Substitutions in an antibody Fv against a carboxypeptidase regulatory-like domain

The starting design was an antibody Fv that lay across the strands and adjoining loops of its target, a carboxypeptidase regulatory-like domain-containing protein from a Lentimicrobiaceae bacterium. All structures and binding outcomes here are computed predictions, with no affinity measurements behind them.

Target sequence: MRKLRTFALSLIMLSFVSCNPIEYDMFGTIEGTVLDYGTNKPLEYVSVQLSPGGKNMTTSYDGKFIFEELDANQYSLTVQKNDYETNMKTVNVIASETSSVTITMKKKNY

Starting design: VH: QVQLKQSDAELVKPGASVKISCKASGYNFTRYYMHWVKQKPEQGLDWIGYIFLSTGITKYNEKFKDKVTLTADKSSSTASMHLNSLTSEDSAVYFCKRQSQDEDYWGQGTTLTVSS VL: DILMTQSHKFMSTSVGDRVSITCKASQDVNNFLAWYQQKPGRSPKVLIYSATNRHTGVPDRFTGSGSGTDFTLTISNVQSEDLTDYFCQQYFSDHLTFGVGTKLELK

A model of the two together, with the target as the first chain:
């Protein structure tokens, strides 16, 4: 179960700082969509590599991918698919937030 | 917790057809491909194809496209593989497997024996 | 199709030894490589994903290394229960392909 991330009311607890610590979700999330550059249609089964950390996954039928439970950091996403040029995108991950990205891929000329 | 339960072993005659099922349980969201794999003794593993459970979208290994039809029933969370025109070369253990980002789940396998 | 080659079908070892099982891909698969253990009559069990990441619950004696085309599964301090089959699988392509496996046997 994730801890609550919204803390507008937590200010009332300032007088109890030593007794009632505020808990925060220390992890961020990347979600993204991979599209064909020429058609803007989703690309499924695109290989998505996350660096650092070595995580990877493939896009689903709607071109989407998600990486959860990431430390706050700057990451690089490398996307690869047969007959497409490899592409790369940098994303900054912030604790308790979801970073959304769109990546396009161009078909190879042949 | 995700579990893949496959149908029981089958003994069938050449020329017949068979359906092997794989029931997924554990979580409501199906954002994963269900892959099917054939394993013959001493010959390793052959990828058959996949189906995306929520949409029914399929892709097949060219080697199996005339032998196999993959289907899915979203209401029962069940993927099925239909094999037609069975021969002794179809005798194998068949697995369903679910691809996930950092986990990989396999069914227990279904043994198909084609014998005259 | 991406051909996965394990050069040794059999390898002999002793309990307590270190053994390395190799796998070569016919083209660059980056780190989209998994290692499996399979005991007779059982389904495969994932040991390593993303070439180097141990799956939850896998003992520390199993280590994956490599990227691109050359991959290695290393088993340190081999235990008797480790004397079984190991194979690699690439999932870089949506057409999954597997190594034929390496059987680890008692010397």

Numbering is sequential along each chain, and binder residues are marked VH or VL. VH Y33, H35 and Y50 gathered around target Y45, joined by VL D94. In CDR-H2, VH F52, T55 and I57 lay against target Y61, while VH Q101 in CDR-H3 touched target M57. The VL loops covered a polar patch formed by target S47, Q49, N56 and Q80. Each round was built on, and compared with, the best design so far, called the reference.

Round 1, VH F52Q + VL F92L + VL D94Y, was predicted to impair binding severely. VH F52 had rested on target S60 and Y61, VL F92 on target S47 and Q80, and VL D94 on target Y45. Two packing rings were removed and a bulky one added, but the variant could not be placed reliably, so its new contacts were unknown. The starting design remained the reference.

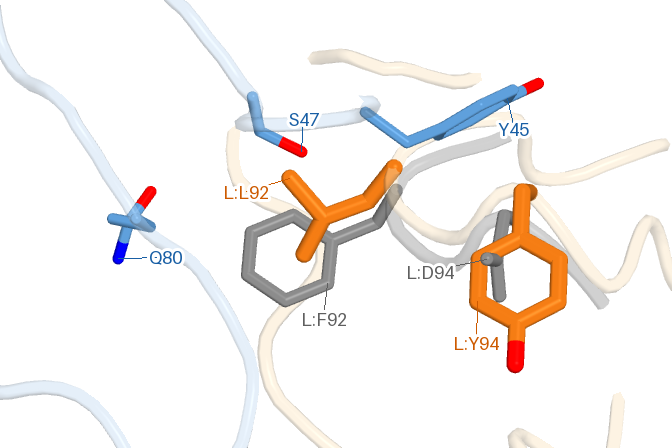
VL F92L and D94Y overlaid on the earlier pose near target Y45, S47 and Q80, with old side chains gray, new ones orange and target residues blue. Dashes in these pictures mark polar contacts in a single prediction; some don't hold up in repeat predictions, and the text doesn't count them.

Round 2 tried VH F52L + VH T55W + VL S93W, and predicted binding was far weaker. VH F52 and T55 had shared target Y61, and VL S93 had only grazed target Y45. No dependable binding mode emerged. Tryptophan may have been too large for those small sites, or leucine a poor replacement for a flat ring. None was kept.

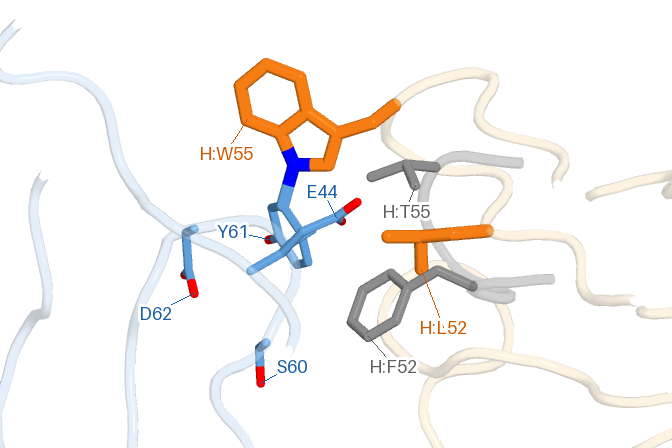
VH T55W and F52L beside target S60, Y61 and D62.

In round 3, VH F52W + VL F32R made predicted binding much weaker and was dropped. It enlarged the ring against target S60 and Y61 and put a flexible, charged chain where VL F32 had covered target S47, V48, Q49 and N56. The orientation of the complex became uncertain, and either substitution could have been responsible.

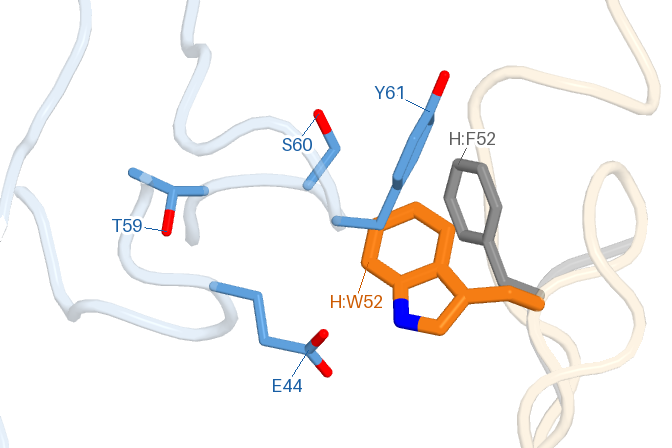
VH F52W superimposed on the earlier pose near target S60 and Y61.

Round 4, VH S100N + VH Q101G + VL F32L, was predicted to improve binding. VH S100 had made no lasting contact, whereas VH N100 hydrogen-bonded to the backbone of target T58. VH G101 gave up the glutamine's packing on target M57 and bonded to target T58 through its own backbone. The unchanged VH D102 gained hydrogen bonds to target N56, including one between the two backbones. Removing a side chain plausibly let CDR-H3 settle along this strand.

The smaller VL L32 retained packing only on target N56, and VL N30 and N31 lost contacts around target Q49 and G54. The new strand contacts apparently outweighed those losses, and all three substitutions entered the reference.

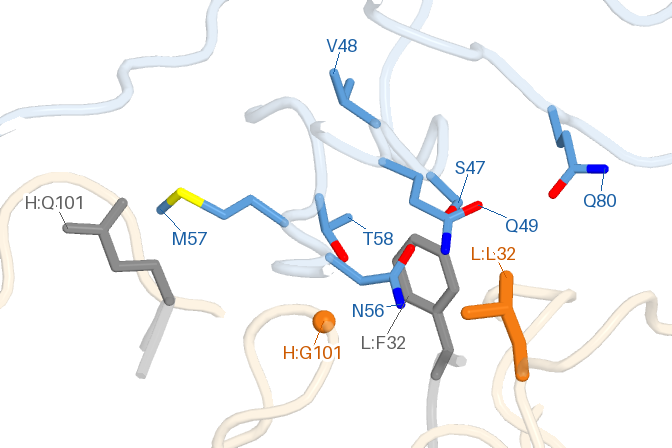
VL F32L and VH Q101G with target S47, Q49, N56, M57 and T58.

Predicted binding fell sharply in round 5, with VH T55L + VH G101Y. VH T55 had touched target Y61, and VH G101 had bonded to target T58. The model gave no trustworthy arrangement, but a tyrosine could well have crowded a loop lying so close to the strand. The reference stayed as it was.

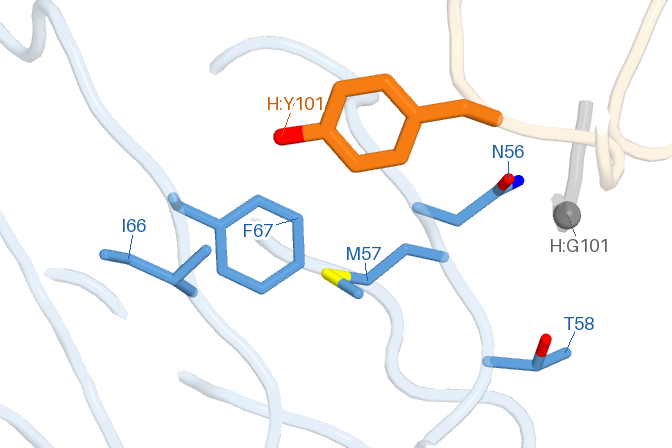
VH G101Y near target N56, M57 and T58.

Round 6 combined VH F52I + VH N100S + VL S50Y and was predicted to impair binding greatly. It replaced the ring on target Y61, the amide bonded to target T58 and the small hydroxyl side chain bonded to target N56. With three contact sites disturbed and no reliable pose, the cause could not be narrowed down. The set was discarded.

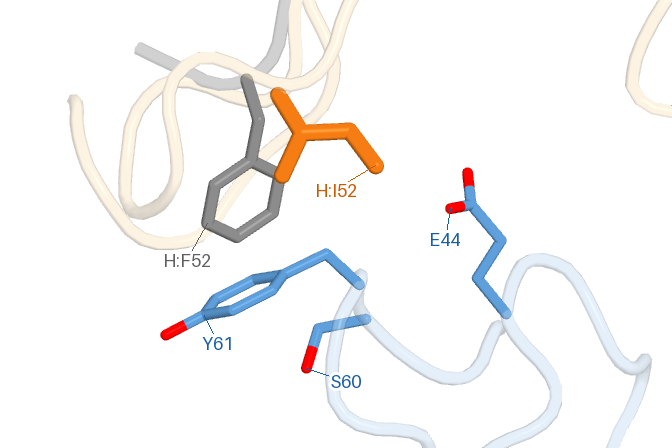
VH F52I laid onto the earlier pose beside target S60 and Y61.

In round 7, VH N100Y + VL N31M + VL F92Y gave far weaker predicted binding and was not retained. VL N31 had no persistent contact in the reference, and VL F92, which lay against target Q80, K81 and N82, gained only a hydroxyl. Losing the VH N100 amide at the target T58 backbone was therefore a reasonable suspect, though the variant's position was too uncertain to confirm it.

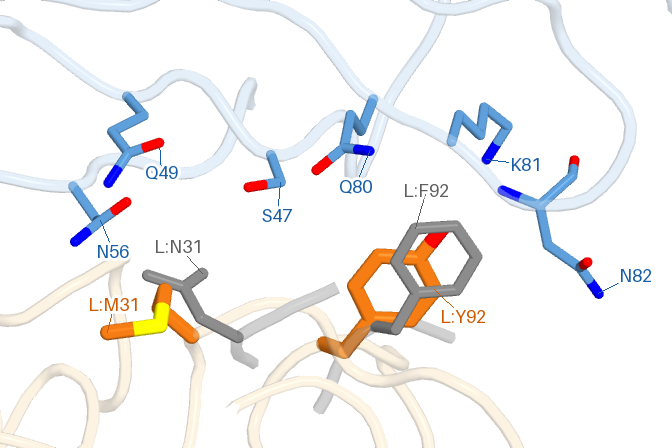
VL F92Y and N31M near target Q49, N56, Q80, K81 and N82.

Round 8, VH N100S + VH G101Q, was predicted to impair binding heavily. It restored the original CDR-H3 while keeping VL L32, removing both residues that had bonded to target T58, and no convincing pose remained. This suggested that VL F32L could not deliver the earlier gain by itself. The reference kept VH N100 and G101, whose separate shares were unresolved.

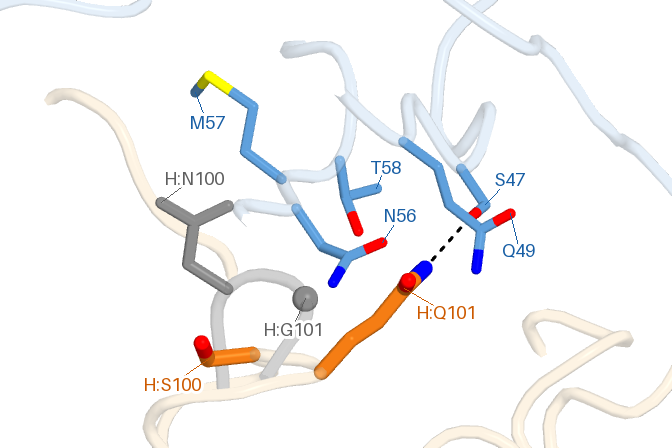
VH G101Q and N100S beside target N56, M57 and T58.

With VH N100I + VH D102Y + VL L96F in round 9, predicted binding was much weaker. VH N100 and D102 had hydrogen-bonded to target T58 and N56, while VL L96 had only brushed target Y45. The new contacts could not be established, but a branched hydrocarbon and a large ring seemed poor substitutes for short polar groups facing a strand. The reference was unchanged.

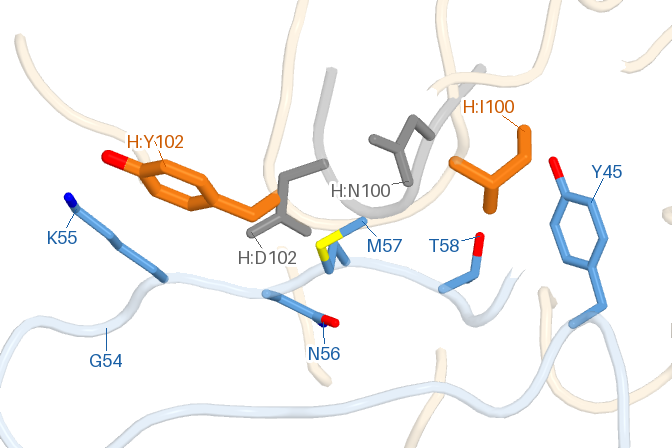
VH D102Y and N100I along target K55, N56, M57 and T58.

Round 10 introduced VH I57P + VL N30Y, and predicted binding was stronger. VH P57 packed against target Y61 as the isoleucine had, and VL Y30 against target Q80 as the asparagine had, while VH T55 lost touch with target Y61. The contacts did not explain the gain. Proline may have stiffened CDR-H2, or tyrosine offered the glutamine a broader surface. Both were carried forward.

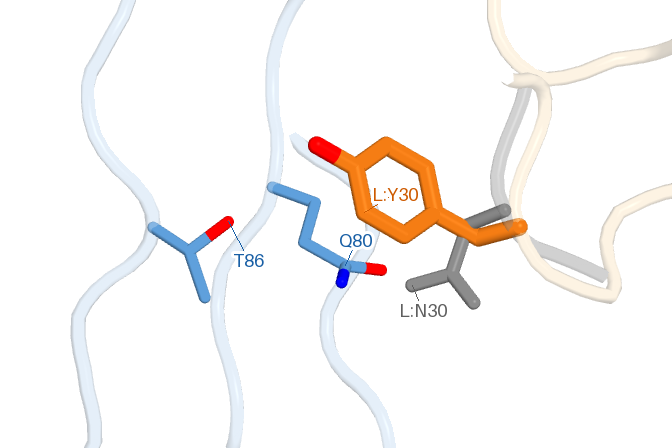
VL N30Y with target Q80 and T86.

Round 11, VH Y33F + VH F52V + VL S50D, was predicted to impair binding severely and was set aside. In the reference, VH Y33 packed on target Y45 and S60 and hydrogen-bonded to target E44, a bond that phenylalanine's side chain cannot make. Valine reduced the surface offered to target Y61, and aspartate put a charge where VL S50 had bonded to target N56. The resulting complex was too poorly defined to separate these effects.

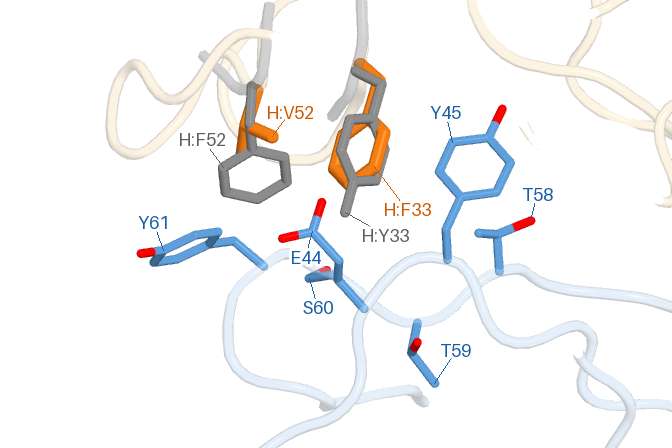
VH Y33F and F52V overlaid on the earlier pose near target E44, Y45, S60 and Y61.

In round 12, VH Y33S + VH H35N + VH E103T left predicted binding far weaker. VH E103 had no regular partner, but VH Y33 and H35 had both packed against target Y45, the histidine also hydrogen-bonding to it. Shrinking both probably opened up the pocket around that tyrosine, although no dependable structure showed this. None was adopted.

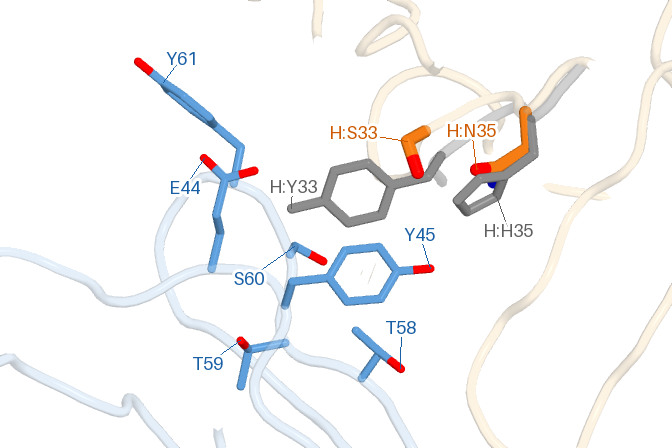
VH Y33S and H35N superimposed on the earlier pose around target E44 and Y45.

Round 13 tried VH F52H + VL N31V + VL S50K, which was predicted to impair binding greatly. VH H52 still packed on target Y61 and formed a hydrogen bond to target S60 in place of packing there. VL V31 lost the asparagine's faint contacts with target Q49 and N56, and VL K50 bonded to the backbone of target G54 instead of to target N56. VH R31 also reached the backbone of target K64. These new hydrogen bonds evidently did not compensate, perhaps because burying polar groups costs them their water. The reference stood.

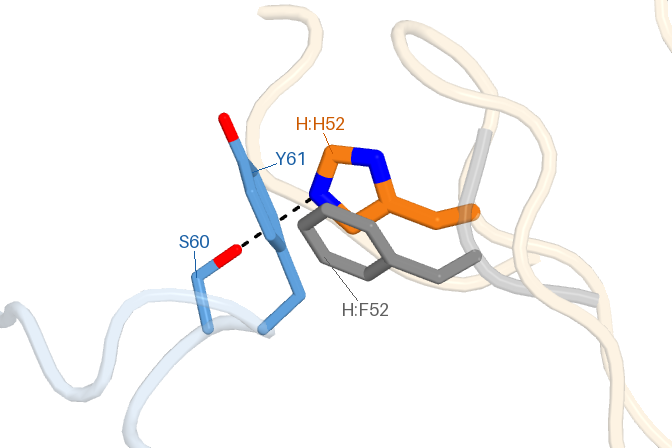
VH F52H against target S60 and Y61.

Round 14, VL F92L + VL S93D + VL D94P, was predicted to improve binding. VL L92 let go of target Q80 but stayed against target K81 and N82. Where VL S93 had skimmed target Y45, VL D93 packed on target N82 and hydrogen-bonded to it, a natural pairing of carboxylate and amide. VL P94 kept the contact with target Y45 while removing a charge and probably stiffening CDR-L3.

Nearby, VL N31 gained a bond to target Q49, VL L32 shifted from target N56 to target S47, and VL S50 lost its bond to target N56. All three substitutions joined the reference. VL F92L had also been part of round 1, a reminder that a combination's outcome need not describe each member.

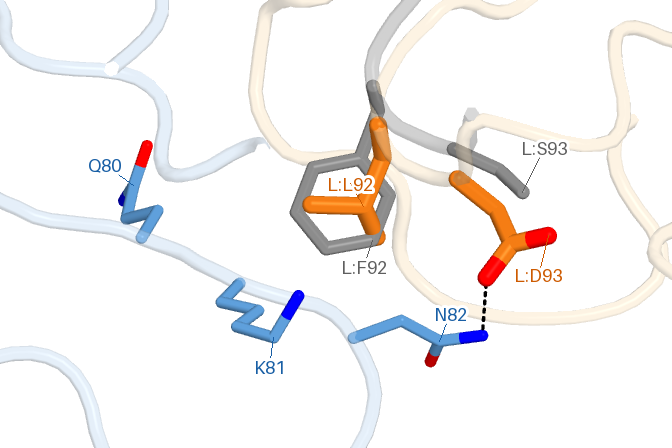
VL F92L and S93D with target Q80, K81 and N82.

In round 15, VH Y33S + VH F52S + VH D102L made predicted binding much weaker. By then VH Y33 packed on target Y45, T58 and S60 and bonded to target E44 and the backbones of target T59 and Y61. The serines removed that ring and the one against target Y61, while leucine replaced the aspartate at target N56. No reliable pose was found, and the reference was retained.

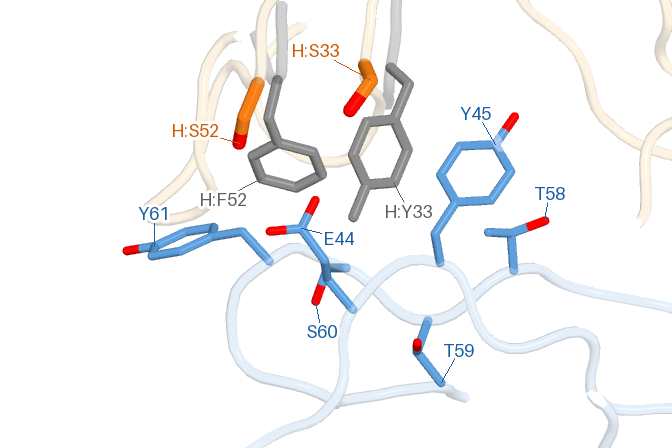
VH Y33S and F52S laid onto the earlier pose near target Y45, T58, S60 and Y61.

Round 16, VH F52V + VH G101Q + VL L92F, was predicted to impair binding severely and was not kept. VH V52 touched target Y61 but no longer target S60. VL F92 regained target Q80, and VH Q99 picked up target Y45. VH Q101 packed on target M57 and T58 but lacked the glycine's backbone bond. The backbone of the target also lost bonds from VH Y33 at T59, from VH N100 at T58 and from the VH D102 main chain at N56. This fitted the idea that a bulky side chain at VH 101 held the loop away from the strand.

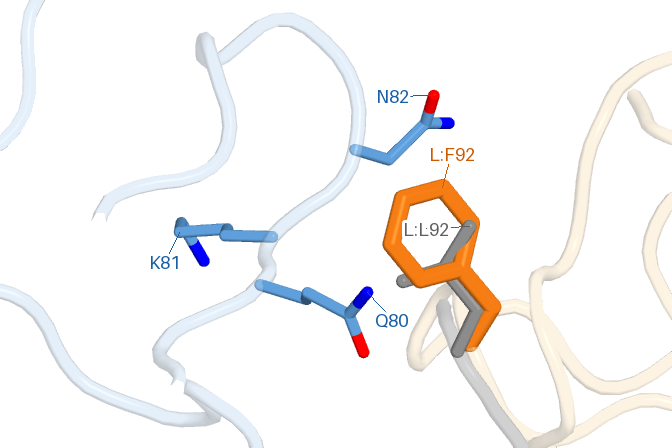
VL L92F beside target Q80, K81 and N82.

The best design overall came from round 14 and carried VH I57P + S100N + Q101G and VL N30Y + F32L + F92L + S93D + D94P. Its predicted binding was far stronger than that of the starting design, and its interface was modelled with confidence.

Final design: VH: QVQLKQSDAELVKPGASVKISCKASGYNFTRYYMHWVKQKPEQGLDWIGYIFLSTGPTKYNEKFKDKVTLTADKSSSTASMHLNSLTSEDSAVYFCKRQNGDEDYWGQGTTLTVSS VL: DILMTQSHKFMSTSVGDRVSITCKASQDVYNLLAWYQQKPGRSPKVLIYSATNRHTGVPDRFTGSGSGTDFTLTISNVQSEDLTDYFCQQYLDPHLTFGVGTKLELK

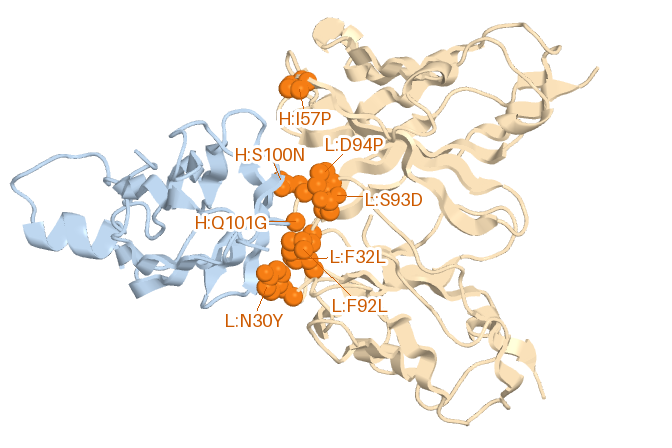
The whole final complex, with the target pale blue, the binder pale orange and side chains that differ from the start shown as orange spheres.

The predictions favored a binder that enclosed target Y45 with VH Y33, H35 and Y50, with the tyrosines also hydrogen-bonding to target E44, and that covered target S60 and Y61 with a phenylalanine at VH 52. Every variant that replaced that phenylalanine had much weaker predicted binding, though it was never changed alone. Along target N56 to T58, they favored backbone hydrogen bonding from short polar residues around a glycine, as in VH N100, G101 and D102.

On the VL side, the favored combination put leucines at 32 and 92, tyrosine at 30 against target Q80, aspartate at 93 against target N82 and proline at 94 against target Y45, accompanied by proline at VH 57 against target Y61. Since substitutions always came in groups, these preferences are inferences. The predictions argued most consistently against adding bulk at VH 100 to 102, altering VH Y33 or F52, and giving up hydrogen bonds to the target strand for extra side-chain packing.